Scientist: An arginine in the last helix of the target sits amid side chains and backbone from both antibody chains. The target is UPF0235 protein GX748_01945, from the PVC group, and the binder is an Fv.

Target: MPWLTPTSDGCTVTVKATPRANRSEITGADPDWLRVRLQAPPVDGKANTELAALFASIFSIPKRAVELLSGDTARLKRIKLHGVPAETAAAVVARLTHDA

Starting Fv: VH: DVQLQESGPSLVKPSQTLSLTCSVTGDPVRAWALSWIRKFPGNRLEYMGYVKSSGKTYYNPSLKSRISITRDTSKNQYYLDLNSVTTEDTATYYCANLMLDYWGQGTLVTVSA VL: DIVLTQSPATLSVTPGNSVSLSCRASQSVSSLLHWYQQKSHESPRLLIKAASERVSGIPSRFSGSGSGTDFTLSINSVETEDFGMYFCQQARGPYMTFGGGTKLEIK

Computed backbone of the complex, before any changes:
Amino acid sequence: MPWLTPTSDGCTVTVKATPRANRSEITGADPDWLRVRLQAPPVDGKANTELAALFASIFSIPKRAVELLSGDTARLKRIKLHGVPAETAAAVVARLTHDA
Amino acid sequence: DVQLQESGPSLVKPSQTLSLTCSVTGDPVRAWALSWIRKFPGNRLEYMGYVKSSGKTYYNPSLKSRISITRDTSKNQYYLDLNSVTTEDTATYYCANLMLDYWGQGTLVTVSA
Amino acid sequence: DIVLTQSPATLSVTPGNSVSLSCRASQSVSSLLHWYQQKSHESPRLLIKAASERVSGIPSRFSGSGSGTDFTLSINSVETEDFGMYFCQQARGPYMTFGGGTKLEIK
């Protein structure tokens, strides 16, 4: 899965964020990225904060464990999930995107 | 912190529909997915299914013909309906998040004539 | 279905002693196996995720090991607060299953 890369203490995921949505959620998984909708407006500070909160909630980790690696101002972002094994991330995403 | 609380009738007659509510309070998980699990009298746990914030569901195949999991986002409430119950559906019912690290207190439902 | 078999069914222990609880899967679940504790009149509490990853706030005396089909939960120097039920749960498939449980009780 190109969107998912294991690391020594977690994993890295690639997301494509769509702002100004009616709810925040992971809506699907393409080969190269997760499709993510965010309620926040396209101002990077708000969208990035909401992205971290969403992933922290999904994976039951602190917000600080979700680290933005790249894509501050871009819709295509790479994020690190500290303490989330890649296998776990894959299984959770599969459940969330089932029938997507 | 997220807090989950199950509520509903403690006694249901055979052939009726068992209907439960899970109320989510505290620092909510944005209600993106909520699971139902039950524990039978012999300490056996069964994962029943989940509902996503979109309203889409996944059900345990063994329950698929009888189960409905829904939600009301305006009330932060999630619902379990289990149709055509028998005494074998007597159990403690829990709601939990998708990762199963936040659980409600559980509610005992007895199915008896 | 992936069947999880836990053994022993009951384990009696004097506080201070160490124990190991077994969970075996009917087919490989890779590392996608979780351990829960449930004390009397309480809800299940997640202890270990992904076979070996201790959840934040769980005492270091709890540890998990294994992959594939054979998994172990270890409790070093059991404390009185540890008595209760322990369940394993697989998360490989789209639906999840639990083991039958091990009761840890005071000797």

Colleague: That is R95. Numbering is sequential along each chain; binder residues carry VH or VL, and bare ones are the target's. Every structure and outcome here is computed, with no experimental confirmation.

Scientist: VH L98 rests against L96, and VL S31 hydrogen-bonds through its backbone to E87. Is predicted binding diminished with VH L98→R and VL S31→T?

Colleague: Yes, greatly, and no reliable pose emerges. An arginine may suit neither nonpolar L96 nor positive R95, though either substitution could be responsible.

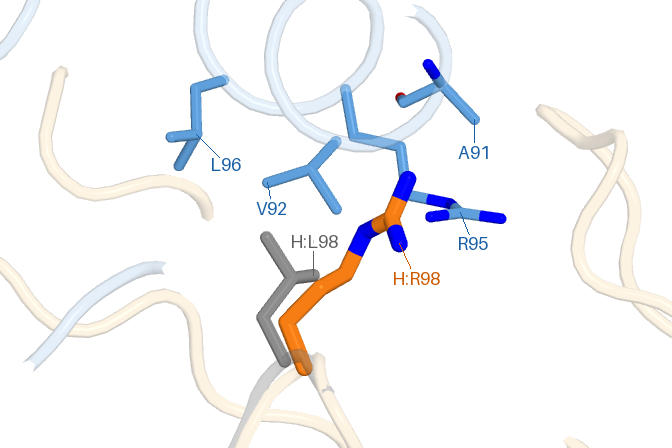
VH L98→R overlaid on the starting pose near R95 and L96, with the old side chain gray, the new orange and target residues blue. Each close-up shows one of several predicted models, with close polar atoms joined by dashes; only those that persist from model to model count as bonds in the text.

Scientist: VH W32 hydrogen-bonds to S57 and lies against it and I58, VL S30 hydrogen-bonds to E87, and VL K49 grazes F59, I61 and G83. True or false: VH W32→M, VL S30→R and VL K49→L would cost predicted binding.

Colleague: True, a great deal. The complex becomes uncertain. Losing tryptophan's broad ring is one plausible cause.

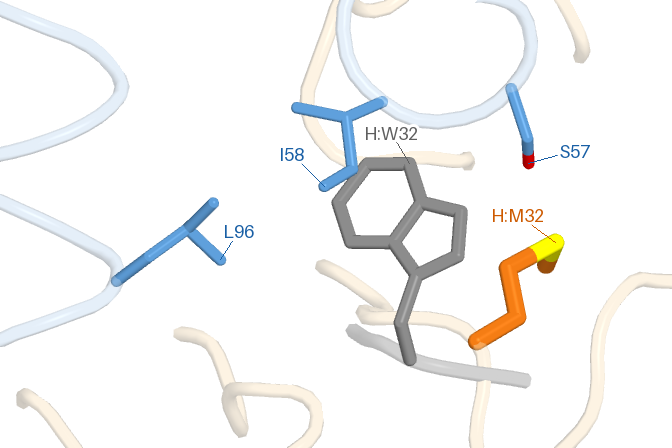
VH W32→M overlaid on the starting pose near S57, I58 and L96.

Scientist: VH S53 hydrogen-bonds to E25, and VH M99 nestles against F59, S60 and T88. True or false: VH S53→Q with VH M99→Y makes a weaker predicted binder.

Colleague: True, much weaker, with no dependable pose. A rigid ring may not fit where flexible methionine does, but the glutamine could contribute.

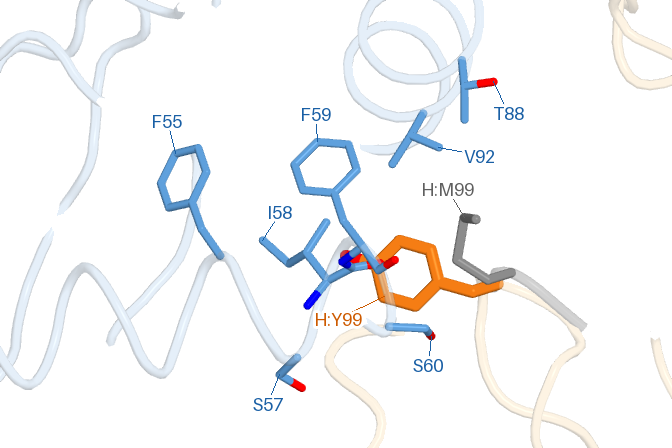
VH M99→Y overlaid on the starting pose near F59, S60 and T88.

Scientist: Tell me what VH L98→D alone, replacing the leucine against L96, does to predicted affinity.

Colleague: It lowers it sharply, leaving the placement unclear. Burying a carboxylate against nonpolar surface is probably too costly, even near R95.

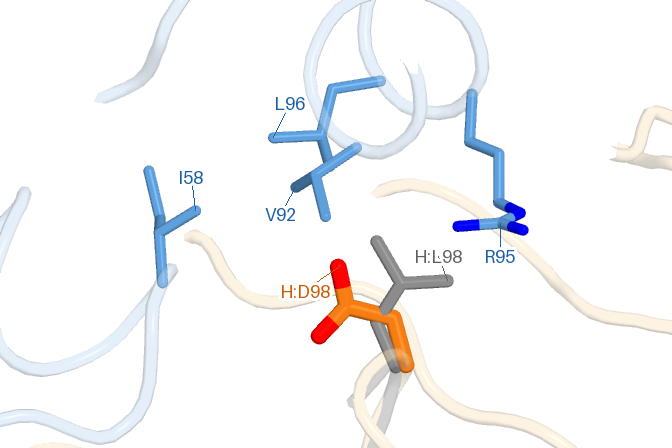
VH L98→D overlaid on the starting pose near V92, R95 and L96.

Scientist: VH T57 has no lasting target contact, and VL A50 brushes P85 and T88. Is modelled binding diminished with VH T57→Y and VL A50→L?

Colleague: Yes, and the pose is uncertain. Both add bulk, and leucine may crowd P85 and T88.

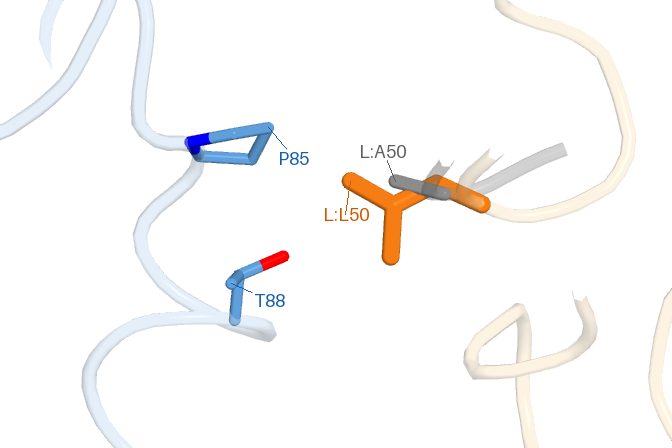
VL A50→L beside P85 and T88.

Scientist: VH R30 makes no consistent contact, while VH S53 bonds to E25. True or false: VH R30→E with VH S53→P would cost predicted binding.

Colleague: False; it is about the same, so the starting Fv remains the working design. The glutamate grazes Q39, and the proline R23 and E25. The E25 bond goes, as do VH V29's packing on S57 and the bonds from VH K52 to L96 and VL S31 to E87. These seem individually dispensable, unless something compensates.

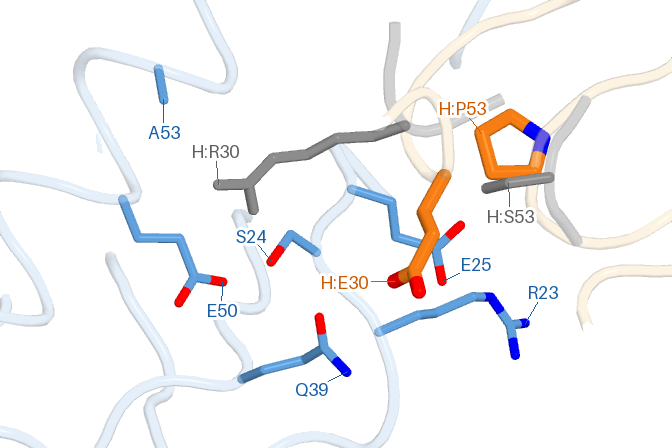
VH S53→P and VH R30→E near R23, E25 and Q39.

Scientist: VH V29 touches S57 and bonds to it through its backbone; VH Y50 lies against R95 and bonds to that residue's backbone. True or false: VH V29→I with VH Y50→K makes a weaker predicted binder.

Colleague: True, far weaker, without a credible pose. Lysine removes the ring and brings positive charge toward R95, which seems likelier to hurt than isoleucine's extra carbon.

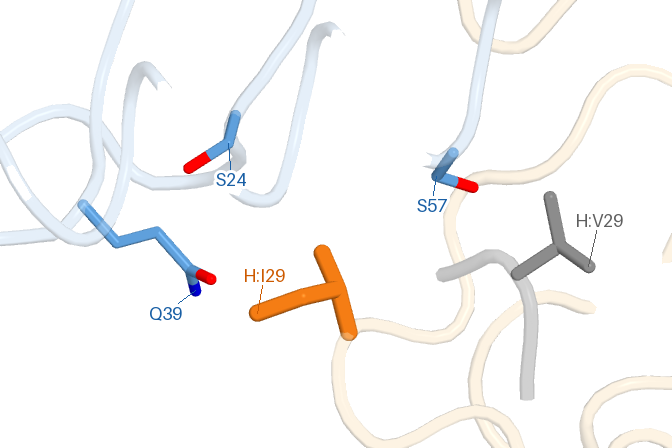
VH V29→I overlaid on the starting pose near S24, Q39 and S57.

Scientist: VH S54 skims R23 and E25, and VL M96 presses on R95. Tell me what VH S54→G with VL M96→L does to predicted affinity.

Colleague: It raises it, and this mutant becomes the working design. Both positions keep their contacts, while R95 trades a hydrogen bond with the VL A91 backbone for one with the VH L98 backbone. Leucine may seat the arginine better, or glycine may relax its loop.

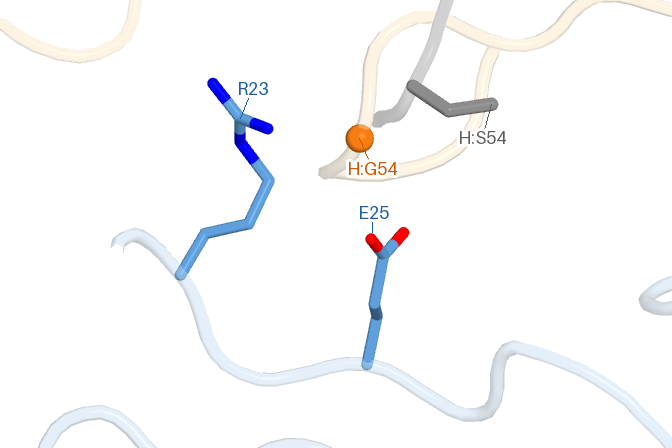
VH S54→G beside R23 and E25.

Scientist: VH S53 now only brushes R23, S24 and E25, and VH Y58 leans on H98. Is predicted binding diminished with VH S53→P and VH Y58→F?

Colleague: No, it is enhanced, and both carry forward. Proline grazes R23 and S24, and phenylalanine still meets H98, so the hydroxyl appears unnecessary. The contacts don't explain the gain.

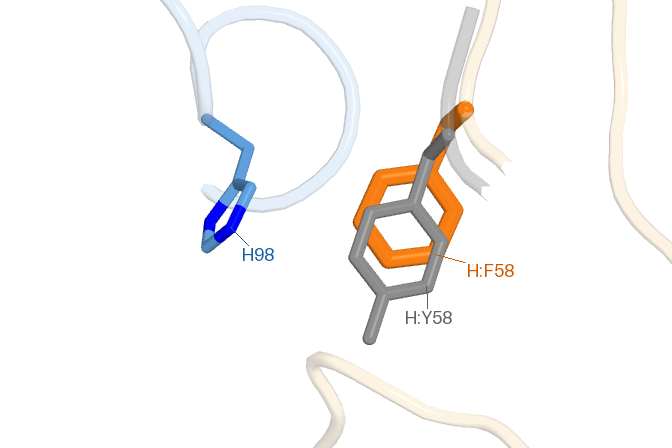
VH Y58→F beside H98.

Scientist: VL E53 just reaches G83, and VL L96 rests on R95. True or false: VL E53→L with VL L96→G would cost predicted binding.

Colleague: True. The new leucine meets P85, and bonds form from VH K52 to the H98 backbone and from the VL G93 backbone to R95. But the introduced glycine hardly reaches R95, and that lost packing may outweigh the additions.

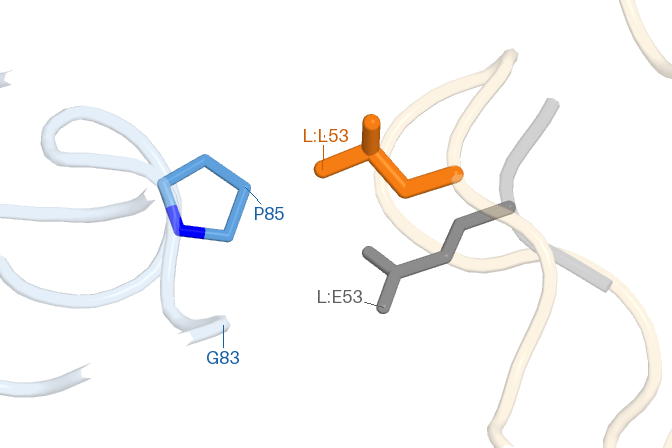
VL E53→L near G83 and P85.

Scientist: In the working design VH R30 bonds through its backbone to S57, and VL L96 contacts R95. True or false: VH R30→K with VL L96→F makes a weaker predicted binder.

Colleague: True. Lysine keeps the bond and adds packing on S57, and phenylalanine still touches R95. The ring may fit less comfortably, but the contacts show no clear cause.

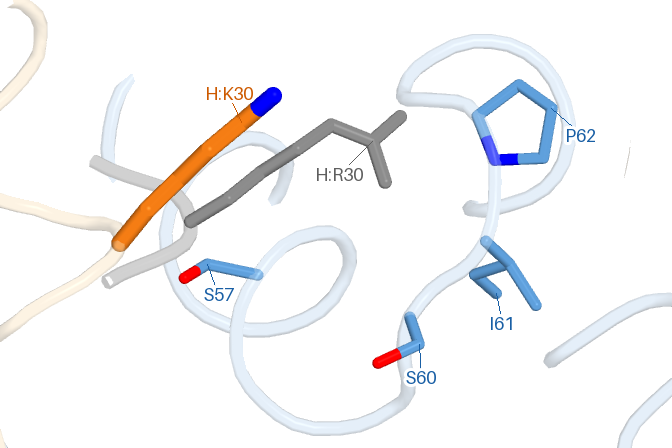
VH R30→K near S57 and S60.

Scientist: VH D101 hydrogen-bonds to S60. Tell me what VH D101→G does to predicted affinity.

Colleague: It lowers it drastically, and no pose is trustworthy. Glycine probably both forfeits that bond and loosens CDR-H3.

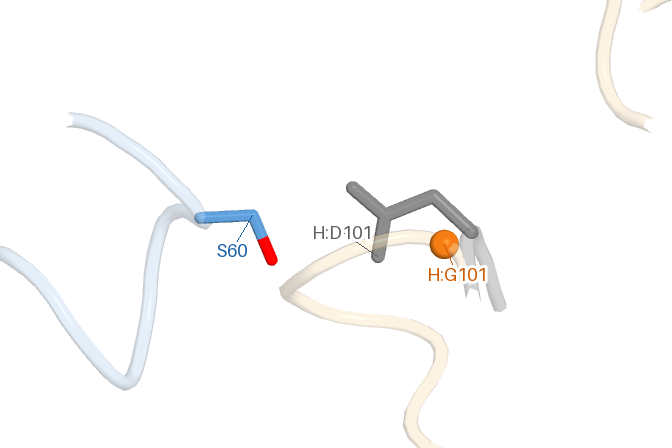
VH D101→G overlaid on the working design's pose near S60.

Scientist: VH L98 still sits against L96. Is modelled binding diminished with VH L98→E?

Colleague: Yes, severely, with no settled pose. Extra reach does not rescue an acid, suggesting this spot needs a nonpolar side chain.

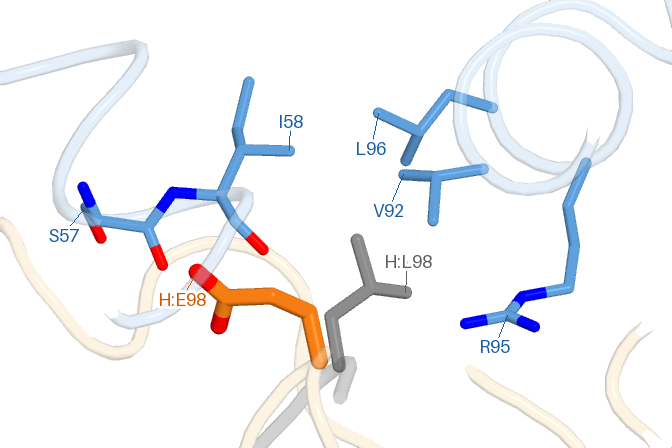
VH L98→E overlaid on the working design's pose near V92, R95 and L96.

Scientist: VH N97 hydrogen-bonds to S60, VL S31 grazes E87, and VL L32 covers E87 and A91. True or false: VH N97→F, VL S31→T and VL L32→A would cost predicted binding.

Colleague: True, heavily, and the arrangement is unresolved. Phenylalanine cannot make asparagine's bond and alanine covers less of the helix; either could matter, as could the threonine.

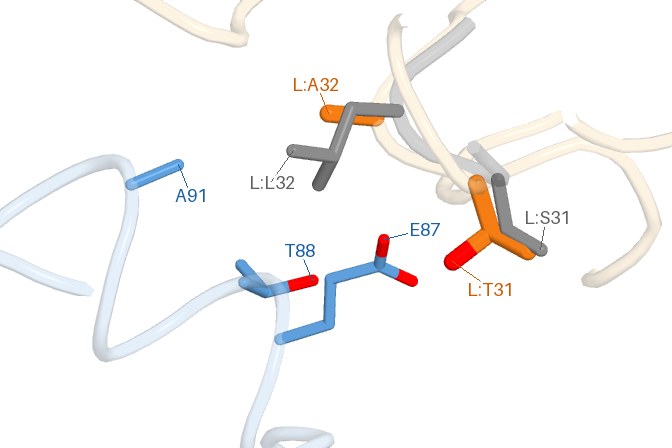
VL L32→A and VL S31→T overlaid on the working design's pose near E87, T88 and A91.

Scientist: VL P94 touches H98. True or false: VL P94→L makes a weaker predicted binder.

Colleague: False, it becomes stronger, and this is the new working design. Leucine spans A94, R95 and H98, and the VL G93 backbone bonds to R95, although VH M99 loses contact with S60. Broader nonpolar coverage of the helix end likely explains the gain.

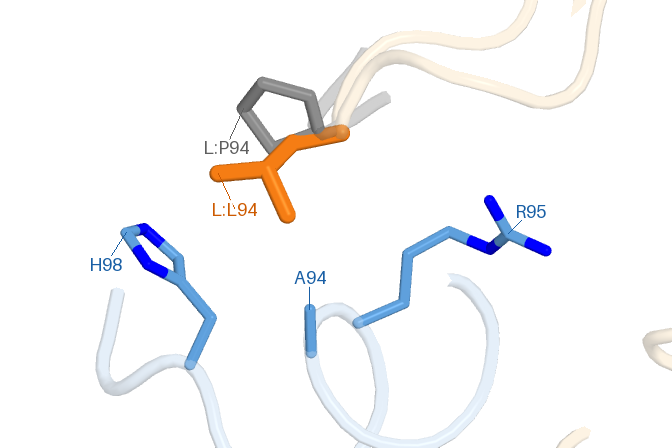
VL P94→L beside A94, R95 and H98.

Scientist: VH Y50 contacts R95 and bonds to its backbone, VL S31 skims E87, and VL L96 lies against R95. Tell me what VH Y50→W, VL S31→R and VL L96→Q do to predicted affinity.

Colleague: They lower it. Tryptophan touches R95 and L96 but lacks the bond, the new arginine only brushes E87, and glutamine scarcely meets R95. A looser hold on R95 is the likely cause.

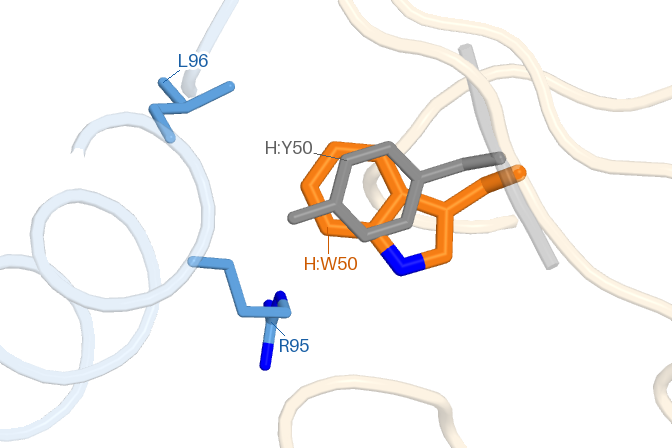
VH Y50→W beside R95 and L96.

Scientist: VH R30 now grazes Q39, VH L98 contacts L96, and VL L32 rests on E87 and T88. Is predicted binding diminished with VH R30→K, VH L98→F and VL L32→V?

Colleague: No, it is enhanced, and all three stay. Lysine has no regular contact, valine keeps E87, and phenylalanine covers both R95 and L96. VH W32 loses its S57 bond but gains packing on I58 and L96, and VH M99 regains S60, while VH Y50 and VH K52 stop packing on R95 and L96, respectively. The ring may fill this nonpolar patch better, though its share is not isolated.

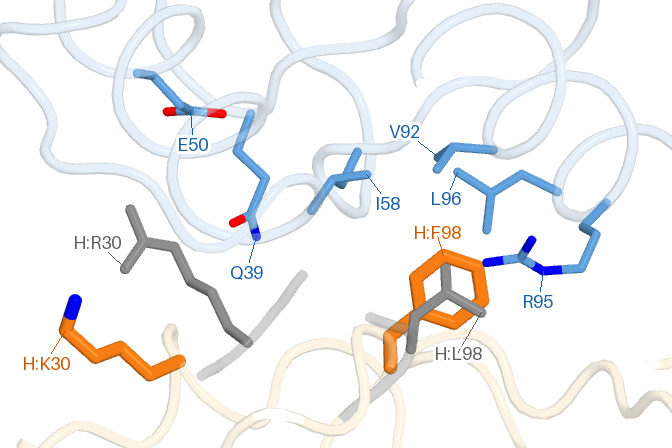
VH L98→F and VH R30→K, with Q39, V92, R95 and L96 among the residues shown.

Scientist: Which design is best overall?

Colleague: That last mutant, with a confidently modelled interface and predicted binding far above the start.

Final Fv: VH: DVQLQESGPSLVKPSQTLSLTCSVTGDPVKAWALSWIRKFPGNRLEYMGYVKPGGKTFYNPSLKSRISITRDTSKNQYYLDLNSVTTEDTATYYCANFMLDYWGQGTLVTVSA VL: DIVLTQSPATLSVTPGNSVSLSCRASQSVSSVLHWYQQKSHESPRLLIKAASERVSGIPSRFSGSGSGTDFTLSINSVETEDFGMYFCQQARGLYLTFGGGTKLEIK

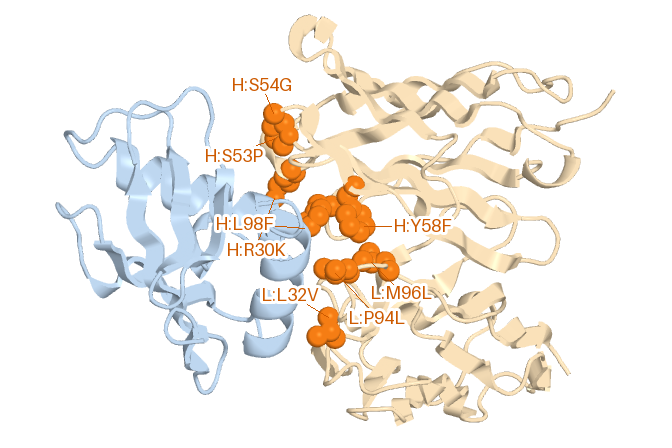
The final complex, with the target pale blue, the binder pale orange and side chains that differ from the start as orange spheres.

Scientist: So what does this target want?

Colleague: The predictions favor nonpolar side chains around R95 and L96: phenylalanine or leucine at VH 98, and leucines at VL 94 and VL 96. VH W32 covers L54, S57, I58 and L96, flexible VH M99 fits against F59, S60 and V92, and a ring at VH 58 meets H98. Hydrogen bonds run from VH Y50 to the R95 backbone and from VH D101 to S60.

The clearest things to avoid are an acid at VH 98 and glycine at VH 101. On weaker evidence, from combined substitutions, the predictions also disfavor arginine at VH 98, extra bulk at VL 50, glycine, glutamine or phenylalanine at VL 96, and replacing VH W32, VH Y50, VH N97 or VH M99.